Designing a minibinder against a Bacteroidales cysteine methyltransferase

The target is a cysteine methyltransferase from Bacteroidales, or possibly one domain of it.

Target sequence: MKLPENFFSEVYDVVRQIPEGKVSTYGMVARLVGFPNHFRLVARALASLPDDHDLPAWRVVNAQGRTAPNWPGQQRMLEAEGVRFRRPGYVHLESACWNPFE

The site combines helical residues, including Glu10, Gln17, Met28, Arg31 and Leu32, with two loop stretches, Gly34 to Asn37 and Trp98 to Glu102.

The binder has 84 residues and starts as: MEEELYRRLRELRRELFALSGERGENLEELRKALRRNLRTKAELRRADPEERVRILREAIADLERVVPEIRREIARQRAEEARQ

This is the structural model for those sequences.
Amino acid sequence: MKLPENFFSEVYDVVRQIPEGKVSTYGMVARLVGFPNHFRLVARALASLPDDHDLPAWRVVNAQGRTAPNWPGQQRMLEAEGVRFRRPGYVHLESACWNPFE
Amino acid sequence: MEEELYRRLRELRRELFALSGERGENLEELRKALRRNLRTKAELRRADPEERVRILREAIADLERVVPEIRREIARQRAEEARQ
């Protein structure tokens, strides 16, 4: 299947909209850009950002609420925004999951 | 009133999102509608009150037209697949 040429920029547009104190998931971002089966490419798009980017990439976790294992600061940044964790490394998605249609 | 427009837009967006999980990759019209509506949300954040009402009314009108069309197309595809 052929992805649109602007797939990465569409991912960045969605991620920019995630509010402080909320999270989304790689799968949800993929679904919002119209390609629900391409959640790994969403992760690749976010990993491609330069270190000085201005996108809230820390607000994206996996389907279980897990933060990136190679990014220990991610949990601290989310907690500073008021995001609850159900256990270390796992966001309490029921309280923190962003509804993009509200 | 602006509050009523936001409520209606949320209802329509919820319907669109529910459809997105069914056949999102196979329906270009659904992908276009998703992208338009996310861009609309960004525009609403920047708009003054008068502009927000205009943007809301336009987004609502568009979704009221396309959501039923998308829903019917998905249903037709499912019925056709069930016969195969």

It meets the target through helix 1, helix 2 and the loop between them. All structures here are predicted, and all outcomes come from scoring their interfaces, with nothing measured. Each step mutates the incumbent, the best binder so far, and is compared with it.

1. What does Glu25Met do in the binder's loop, where the glutamate lies against target Met1 and Phe35? Result: The variant underperforms in silico and is dropped. The model cannot place it reliably, so contacts offer no explanation.

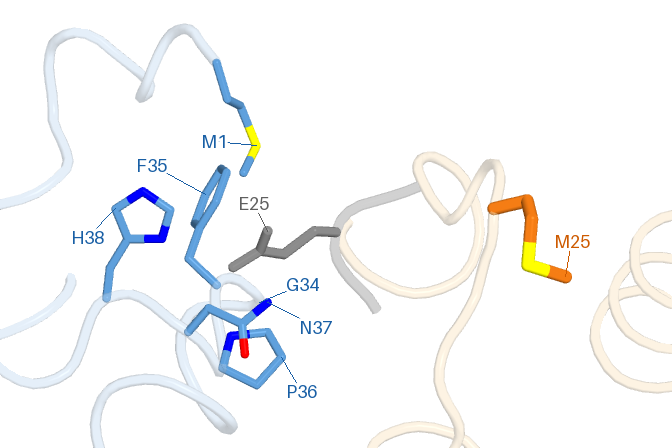
Glu25Met, overlaid on the earlier pose, with the old side chain gray, the new one orange and target residues, including Met1 and Phe35, blue. Throughout, dashed lines are the polar contacts of just the one model drawn; the discussion ignores those that don't recur across predictions.

2. Binder Asn37, in helix 2, has no consistent partner on the target. How does Asn37Ala fare? Result: It comes out ahead in the prediction and becomes the incumbent. Binder Ala37, Leu34 and Leu38 all gain contact with target Phe101, suggesting that a small nonpolar side chain lets the helix settle against that ring.

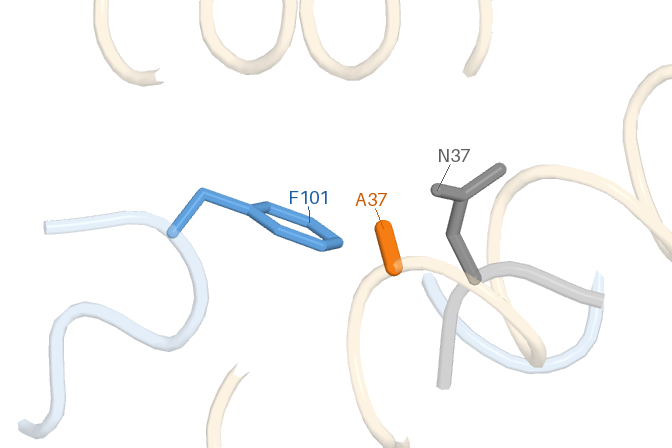
Asn37Ala beside target Phe101.

3. What follows from Gly21Glu + Leu34Met, where the helix 1 glycine grazes target Arg31 and the helix 2 leucine rests on target Phe101? Result: The pair is inferior by the score and is discarded. No dependable binding arrangement emerges, and either mutation could be responsible.

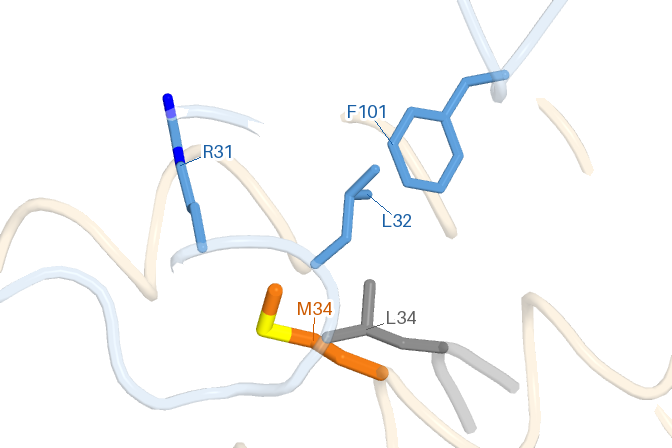
Leu34Met with target Arg31, Leu32 and Phe101.

4. Binder Arg13, in helix 1, leans on target Phe101. What does Arg13Trp change? Result: The prediction is about level, so the incumbent stays. Tryptophan also meets Phe101, while binder Asn26 loses target Gly34 and binder Lys41 loses its hydrogen bond to the target Asn99 backbone. These losses may offset any benefit from pairing aromatic rings.

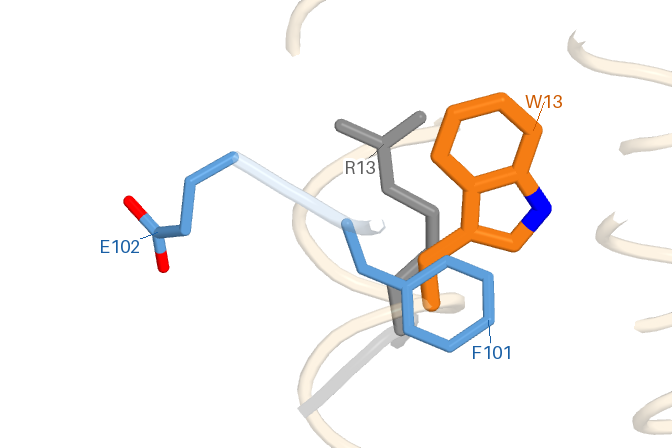
Arg13Trp with target Phe101 and Glu102.

5. Binder Phe17, in helix 1, touches target Met28, Arg31, Leu32 and Phe101, and its backbone hydrogen-bonds to that arginine. What happens with Phe17Val? Result: The modelled interaction gets weaker, and phenylalanine stays. The variant's placement is uncertain; in this background, valine may be too small to span the patch.

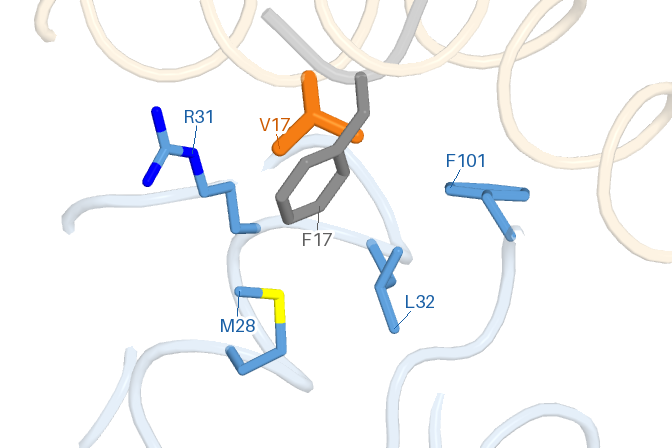
Phe17Val among target Met28, Arg31, Leu32 and Phe101.

6. How does Arg13Phe + Leu38Phe compare, given that both old residues contact target Phe101 and the helix 2 leucine also meets target Pro100? Result: It comes out behind in the prediction and is set aside. Binder Phe13 keeps Phe101, and Phe38 reaches target Val14, Gln17, Leu32, Trp98 and Pro100. Binder Asn26 and Arg31 both lose target Gly34, however, so the added bulk may shift the binder.

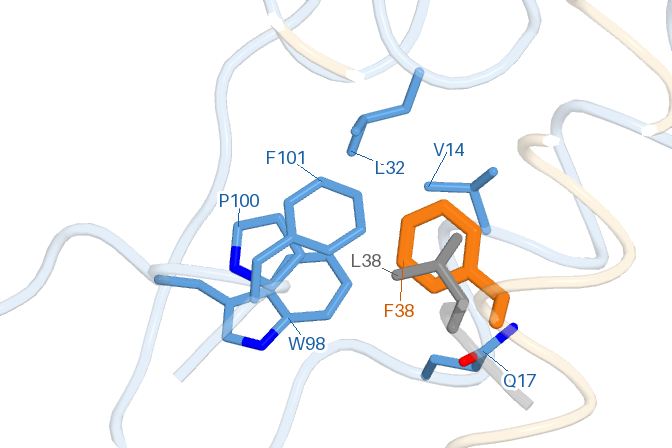
Leu38Phe with target Val14, Gln17, Leu32, Trp98 and Pro100.

7. Binder Ser20, in helix 1, hydrogen-bonds to target Arg31. Binder Lys41, in helix 2, lies on target Pro100 and hydrogen-bonds to the backbone of Asn99, Pro100 and Glu102. What does Ser20Ala + Lys41Ala do? Result: It outperforms the incumbent in silico and replaces it. Ala20 only brushes target Arg31 and Pro36, and Ala41 is just within reach of Pro100. Perhaps the old hydrogen bonds did not repay the cost of taking polar groups out of water.

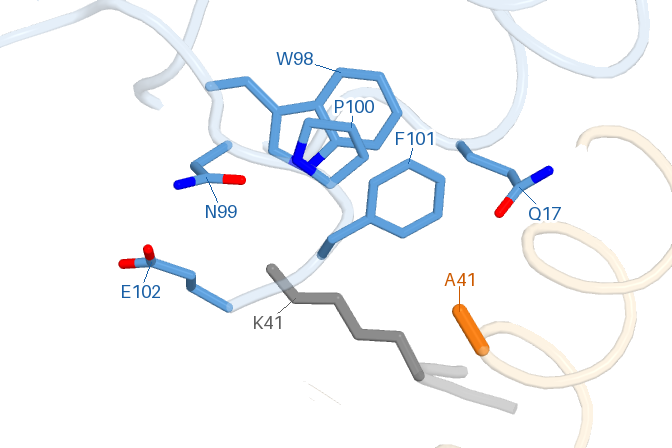
Lys41Ala beside the target stretch from Trp98 to Glu102.

8. What comes of Arg13Phe + Phe17Gln, when both old residues meet target Phe101 and Phe17 also covers target Met28, Arg31 and Leu32? Result: The variant is far less likely to bind, by the model, and is dropped. Binder Phe13 contacts Leu32 and Phe101, but Gln17 only skims Met28, Arg31 and Leu32. A polar amide probably suits this largely nonpolar surface poorly, though its effect is not isolated.

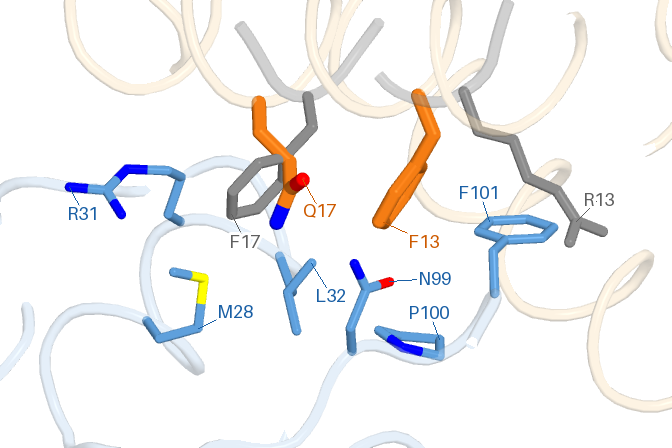
Arg13Phe + Phe17Gln with target Met28, Arg31, Leu32 and Phe101.

9. Binder Arg13 rests on target Phe101, loop residue Asn26 grazes target Met1, and Lys32 in helix 2 has no lasting contact. How does Arg13Trp + Asn26Pro + Lys32Ala fare? Result: The modelled interaction gets stronger, and all three carry forward. Trp13 keeps Phe101, and Pro26 takes over target Phe35 from binder Glu25. Binder Arg31 gains a salt bridge to target Glu10 and a hydrogen bond to the target Val33 backbone. Proline may stiffen the loop helpfully, but the credit cannot be divided.

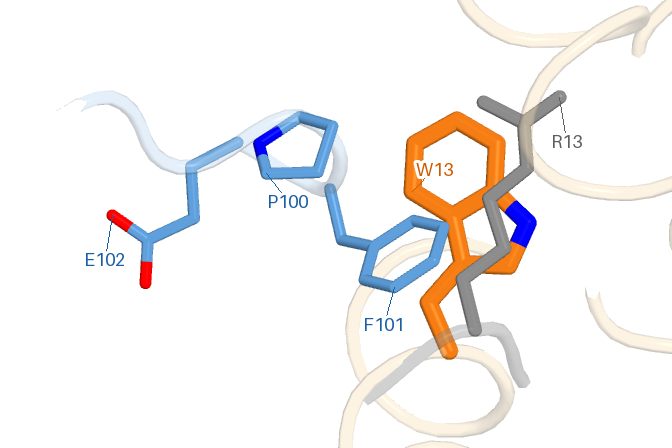
Arg13Trp with target Pro100, Phe101 and Glu102.

10. What is the effect of Trp13Leu + Phe17Leu, where both rings touch target Phe101 and Phe17 also spans target Met28, Arg31 and Leu32? Result: The pair underperforms in silico and is not kept. Both leucines reach Phe101, and Leu17 still touches Arg31, but it loses Met28, Leu32 and the backbone hydrogen bond. Thinner coverage of the patch is a plausible cause.

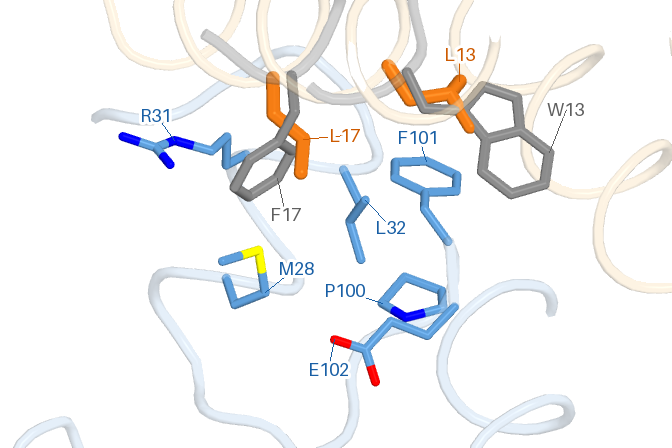
Trp13Leu + Phe17Leu with target Met28, Arg31, Leu32 and Phe101.

11. The binder's loop residue Gly24 lightly touches target Pro36, Asn37 and His38, while Arg45 in helix 2 skims target Gln17 and Pro100. What about Gly24Leu + Arg45Tyr? Result: By the score it is inferior, and the incumbent stands. Neither new side chain finds a steady partner, so both may leave hydrophobic surface exposed. The loop may also need glycine's flexibility.

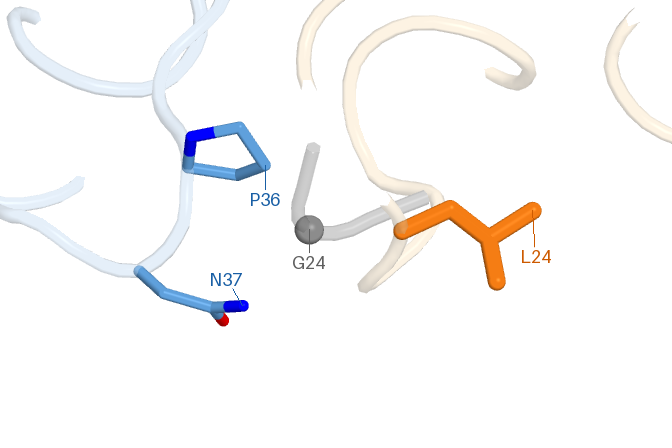
Gly24Leu near target Pro36 and Asn37.

12. How does Ala20Trp + Gly24Thr do, where the alanine brushes target Arg31 and Pro36 and the glycine brushes target Pro36 to His38? Result: It comes out far behind in the prediction and is discarded. With no trustworthy placement, crowding against the target loop is only a guess at the cause.

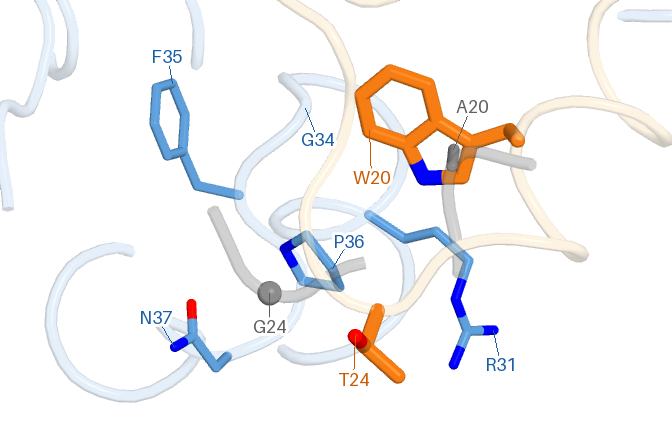
Ala20Trp + Gly24Thr with target Arg31 and Gly34 to Asn37.

13. Binder Trp13 sits on target Phe101, Gly21 grazes target Arg31 and Pro36, and Gly24 skims target Pro36 to His38. What does Trp13Phe + Gly21Gln + Gly24Asn bring? Result: The modelled interaction gets weaker, so none is kept. Phe13 retains Phe101, Gln21 meets target Met28, and both Asn24 and the Gln21 backbone hydrogen-bond to target Arg31. Binder Phe17 loses its hold on that arginine, so the new bonds may displace a better arrangement.

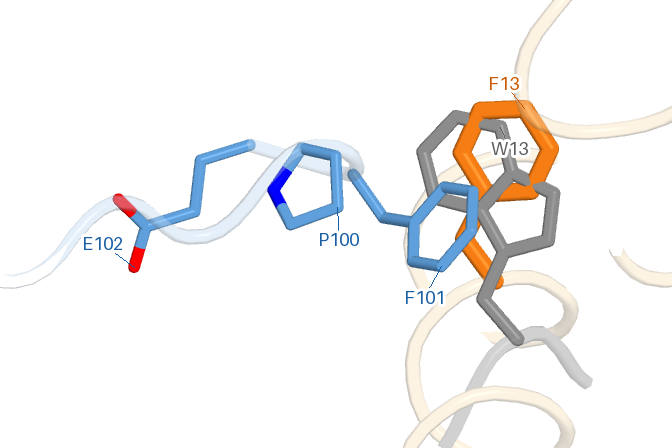
Trp13Phe with target Pro100, Phe101 and Glu102.

14. What happens with Trp13Arg + Gly21Ala + Pro26Arg? The tryptophan contacts target Phe101, the glycine brushes target Arg31 and Pro36, and the proline lies on target Phe35. Result: By the model, binding is less likely, and the incumbent remains. Positions 13 and 21 keep their partners, while Arg26 moves to target Met1 and binder Glu25 engages the target loop. Binder Arg31 loses its bonds to target Glu10 and Val33, and binder Phe17 its backbone hydrogen bond, which may explain the decline.

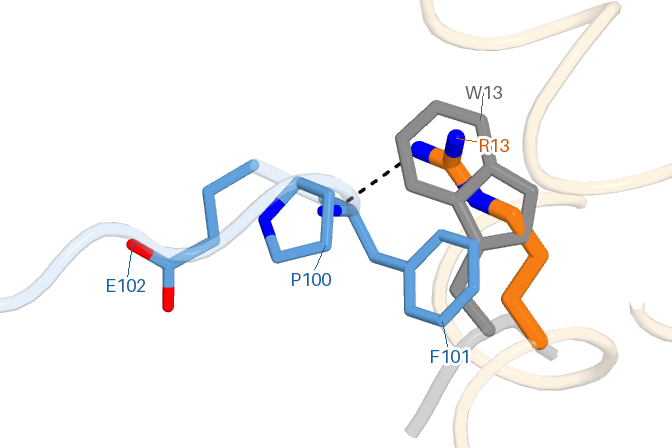
Trp13Arg with target Pro100, Phe101 and Glu102.

15. Binder Phe17 covers target Met28, Arg31, Leu32 and Phe101, while binder Arg45 just reaches target Gln17 and Pro100. How does Phe17Val + Arg45Lys compare? Result: It is superior by the score and becomes the incumbent. Val17 keeps Met28, Arg31 and the backbone hydrogen bond, and Lys45 grazes target Pro19 and Pro100. Binder Arg10 now hydrogen-bonds to the Phe101 backbone, binder Ala20 meets target Arg31 and binder Leu34 meets target Leu32, though binder Ala37 leaves Phe101. The contrast with step 5 suggests that valine depends on other changes, perhaps Trp13 or the accompanying Lys45.

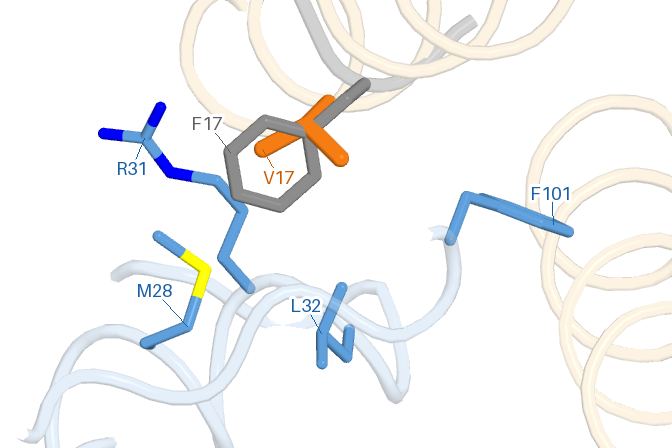
Phe17Val with target Met28, Arg31, Leu32 and Phe101.

16. What does Gly21Ala + Ala41Lys do, where the glycine skims target Arg31 and Pro36 and the alanine now sits against target Pro100 and Phe101? Result: The modelled interaction gets much weaker, and the pair is dropped. Ala21 meets Arg31 and Lys41 hydrogen-bonds to the Pro100 backbone. However, binder Leu9 leaves Phe101, binder Arg10 loses its hydrogen bond there, and binder Trp13 leaves target Leu32. Either larger side chain might push helix 1 out of position.

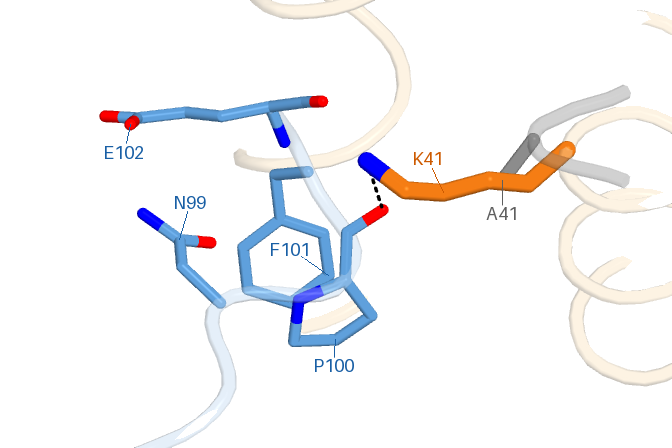
Ala41Lys beside target Asn99 to Glu102.

17. Binder Trp13 now touches target Leu32, Pro100 and Phe101. What does Trp13Arg do alone? Result: It underperforms by a wide margin in silico, so tryptophan stays. Arg13 holds only Phe101, which binder Leu9 and Arg10 lose as binder Val17, Ala37 and Leu38 move in. Tryptophan made little difference in step 4, so its broad ring probably matters more once position 17 is small.

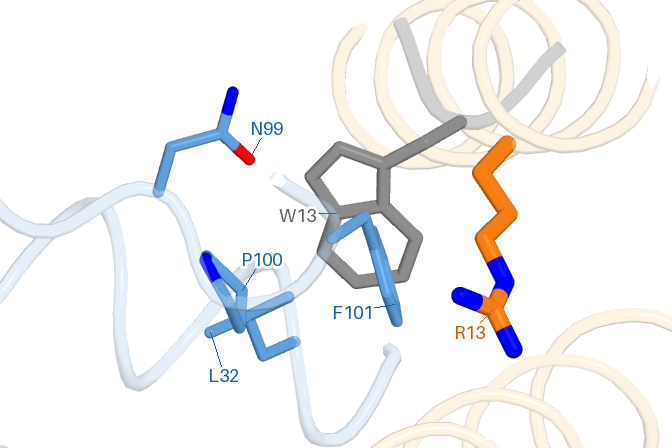
Trp13Arg with target Leu32, Pro100 and Phe101.

18. How does Ala18Gly + Leu34His fare, where the helix 1 alanine brushes target Arg31 and the leucine rests on target Leu32? Result: The prediction puts it far behind, and it is discarded. His34 keeps Leu32 and hydrogen-bonds to the target backbone at Arg31 and Leu32, but the backbones of binder Val17 and Leu38 lose their bonds to target Arg31 and Gln17, respectively. Glycine may loosen the helix, or histidine may fit poorly in nonpolar surroundings.

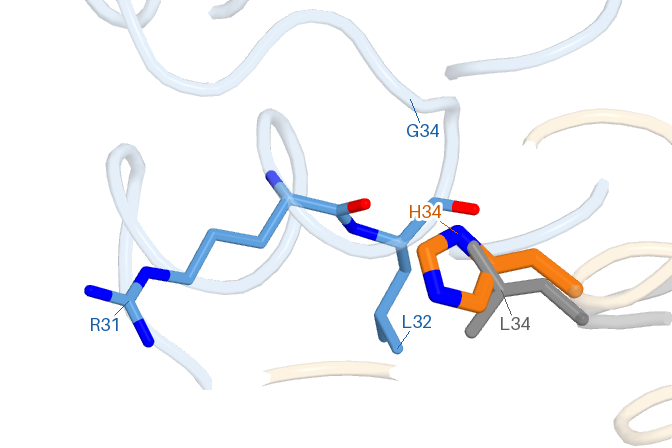
Leu34His with target Arg31, Leu32 and Gly34.

19. Binder Leu38 lies on target Pro100, and its backbone hydrogen-bonds to target Gln17. What follows from Leu38Ile? Result: The variant is far inferior by the score, and leucine stays. Ile38 contacts target Gln17 and Leu32 but loses Pro100 and the hydrogen bond, while binder Ala37 regains target Phe101. The two side chains are isomers, so shape is the likely cause: isoleucine branches closer to the backbone.

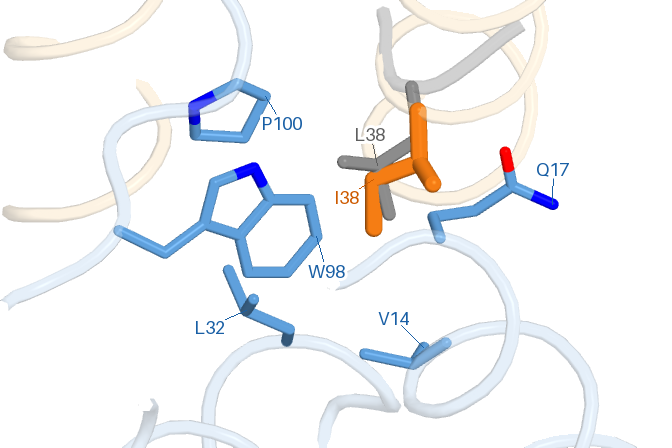
Leu38Ile with target Val14, Gln17, Leu32, Trp98 and Pro100.

The best design is the incumbent from step 15, which carries Arg13Trp + Phe17Val + Ser20Ala + Asn26Pro + Lys32Ala + Asn37Ala + Lys41Ala + Arg45Lys. It comes out far ahead of the start in the prediction, and its interface is modelled with confidence.

Final sequence: MEEELYRRLRELWRELVALAGERGEPLEELRAALRRALRTAAELKRADPEERVRILREAIADLERVVPEIRREIARQRAEEARQ

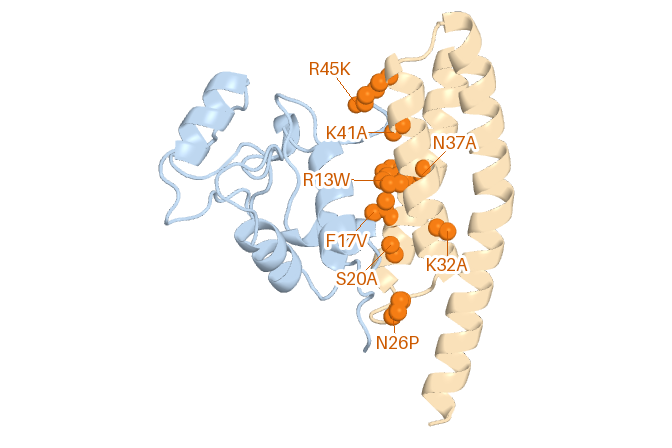
The final complex, with the target pale blue, the binder pale orange and side chains that differ from the start as orange spheres.

The predictions favor a mostly nonpolar cradle for target Leu32, Pro100 and Phe101. Binder Leu9, Arg10, Trp13, Ala41 and Leu44 surround Phe101, while Leu34 covers Leu32 and Leu38 covers Pro100. Single mutations support alanine over asparagine at binder position 37, leucine over isoleucine at 38, and tryptophan over arginine at 13 once valine occupies 17. Position 17 appears to need a hydrophobic side chain facing target Met28 and Arg31, with its best size depending on the rest of the design.

Around this core, the favored design sets binder Pro26 on target Phe35 and pairs binder Arg31 with target Glu10. It also keeps hydrogen bonds from the backbone at binder positions 17 and 38 to target Arg31 and Gln17.

On the less direct evidence of combined mutations, the predictions favor alanine at binder positions 20 and 41 and glycine at 21 and 24. They argue against bulk at those positions, an aromatic ring at 38, polar replacements at 17 or 34, and new hydrogen bonds that come at the expense of existing packing.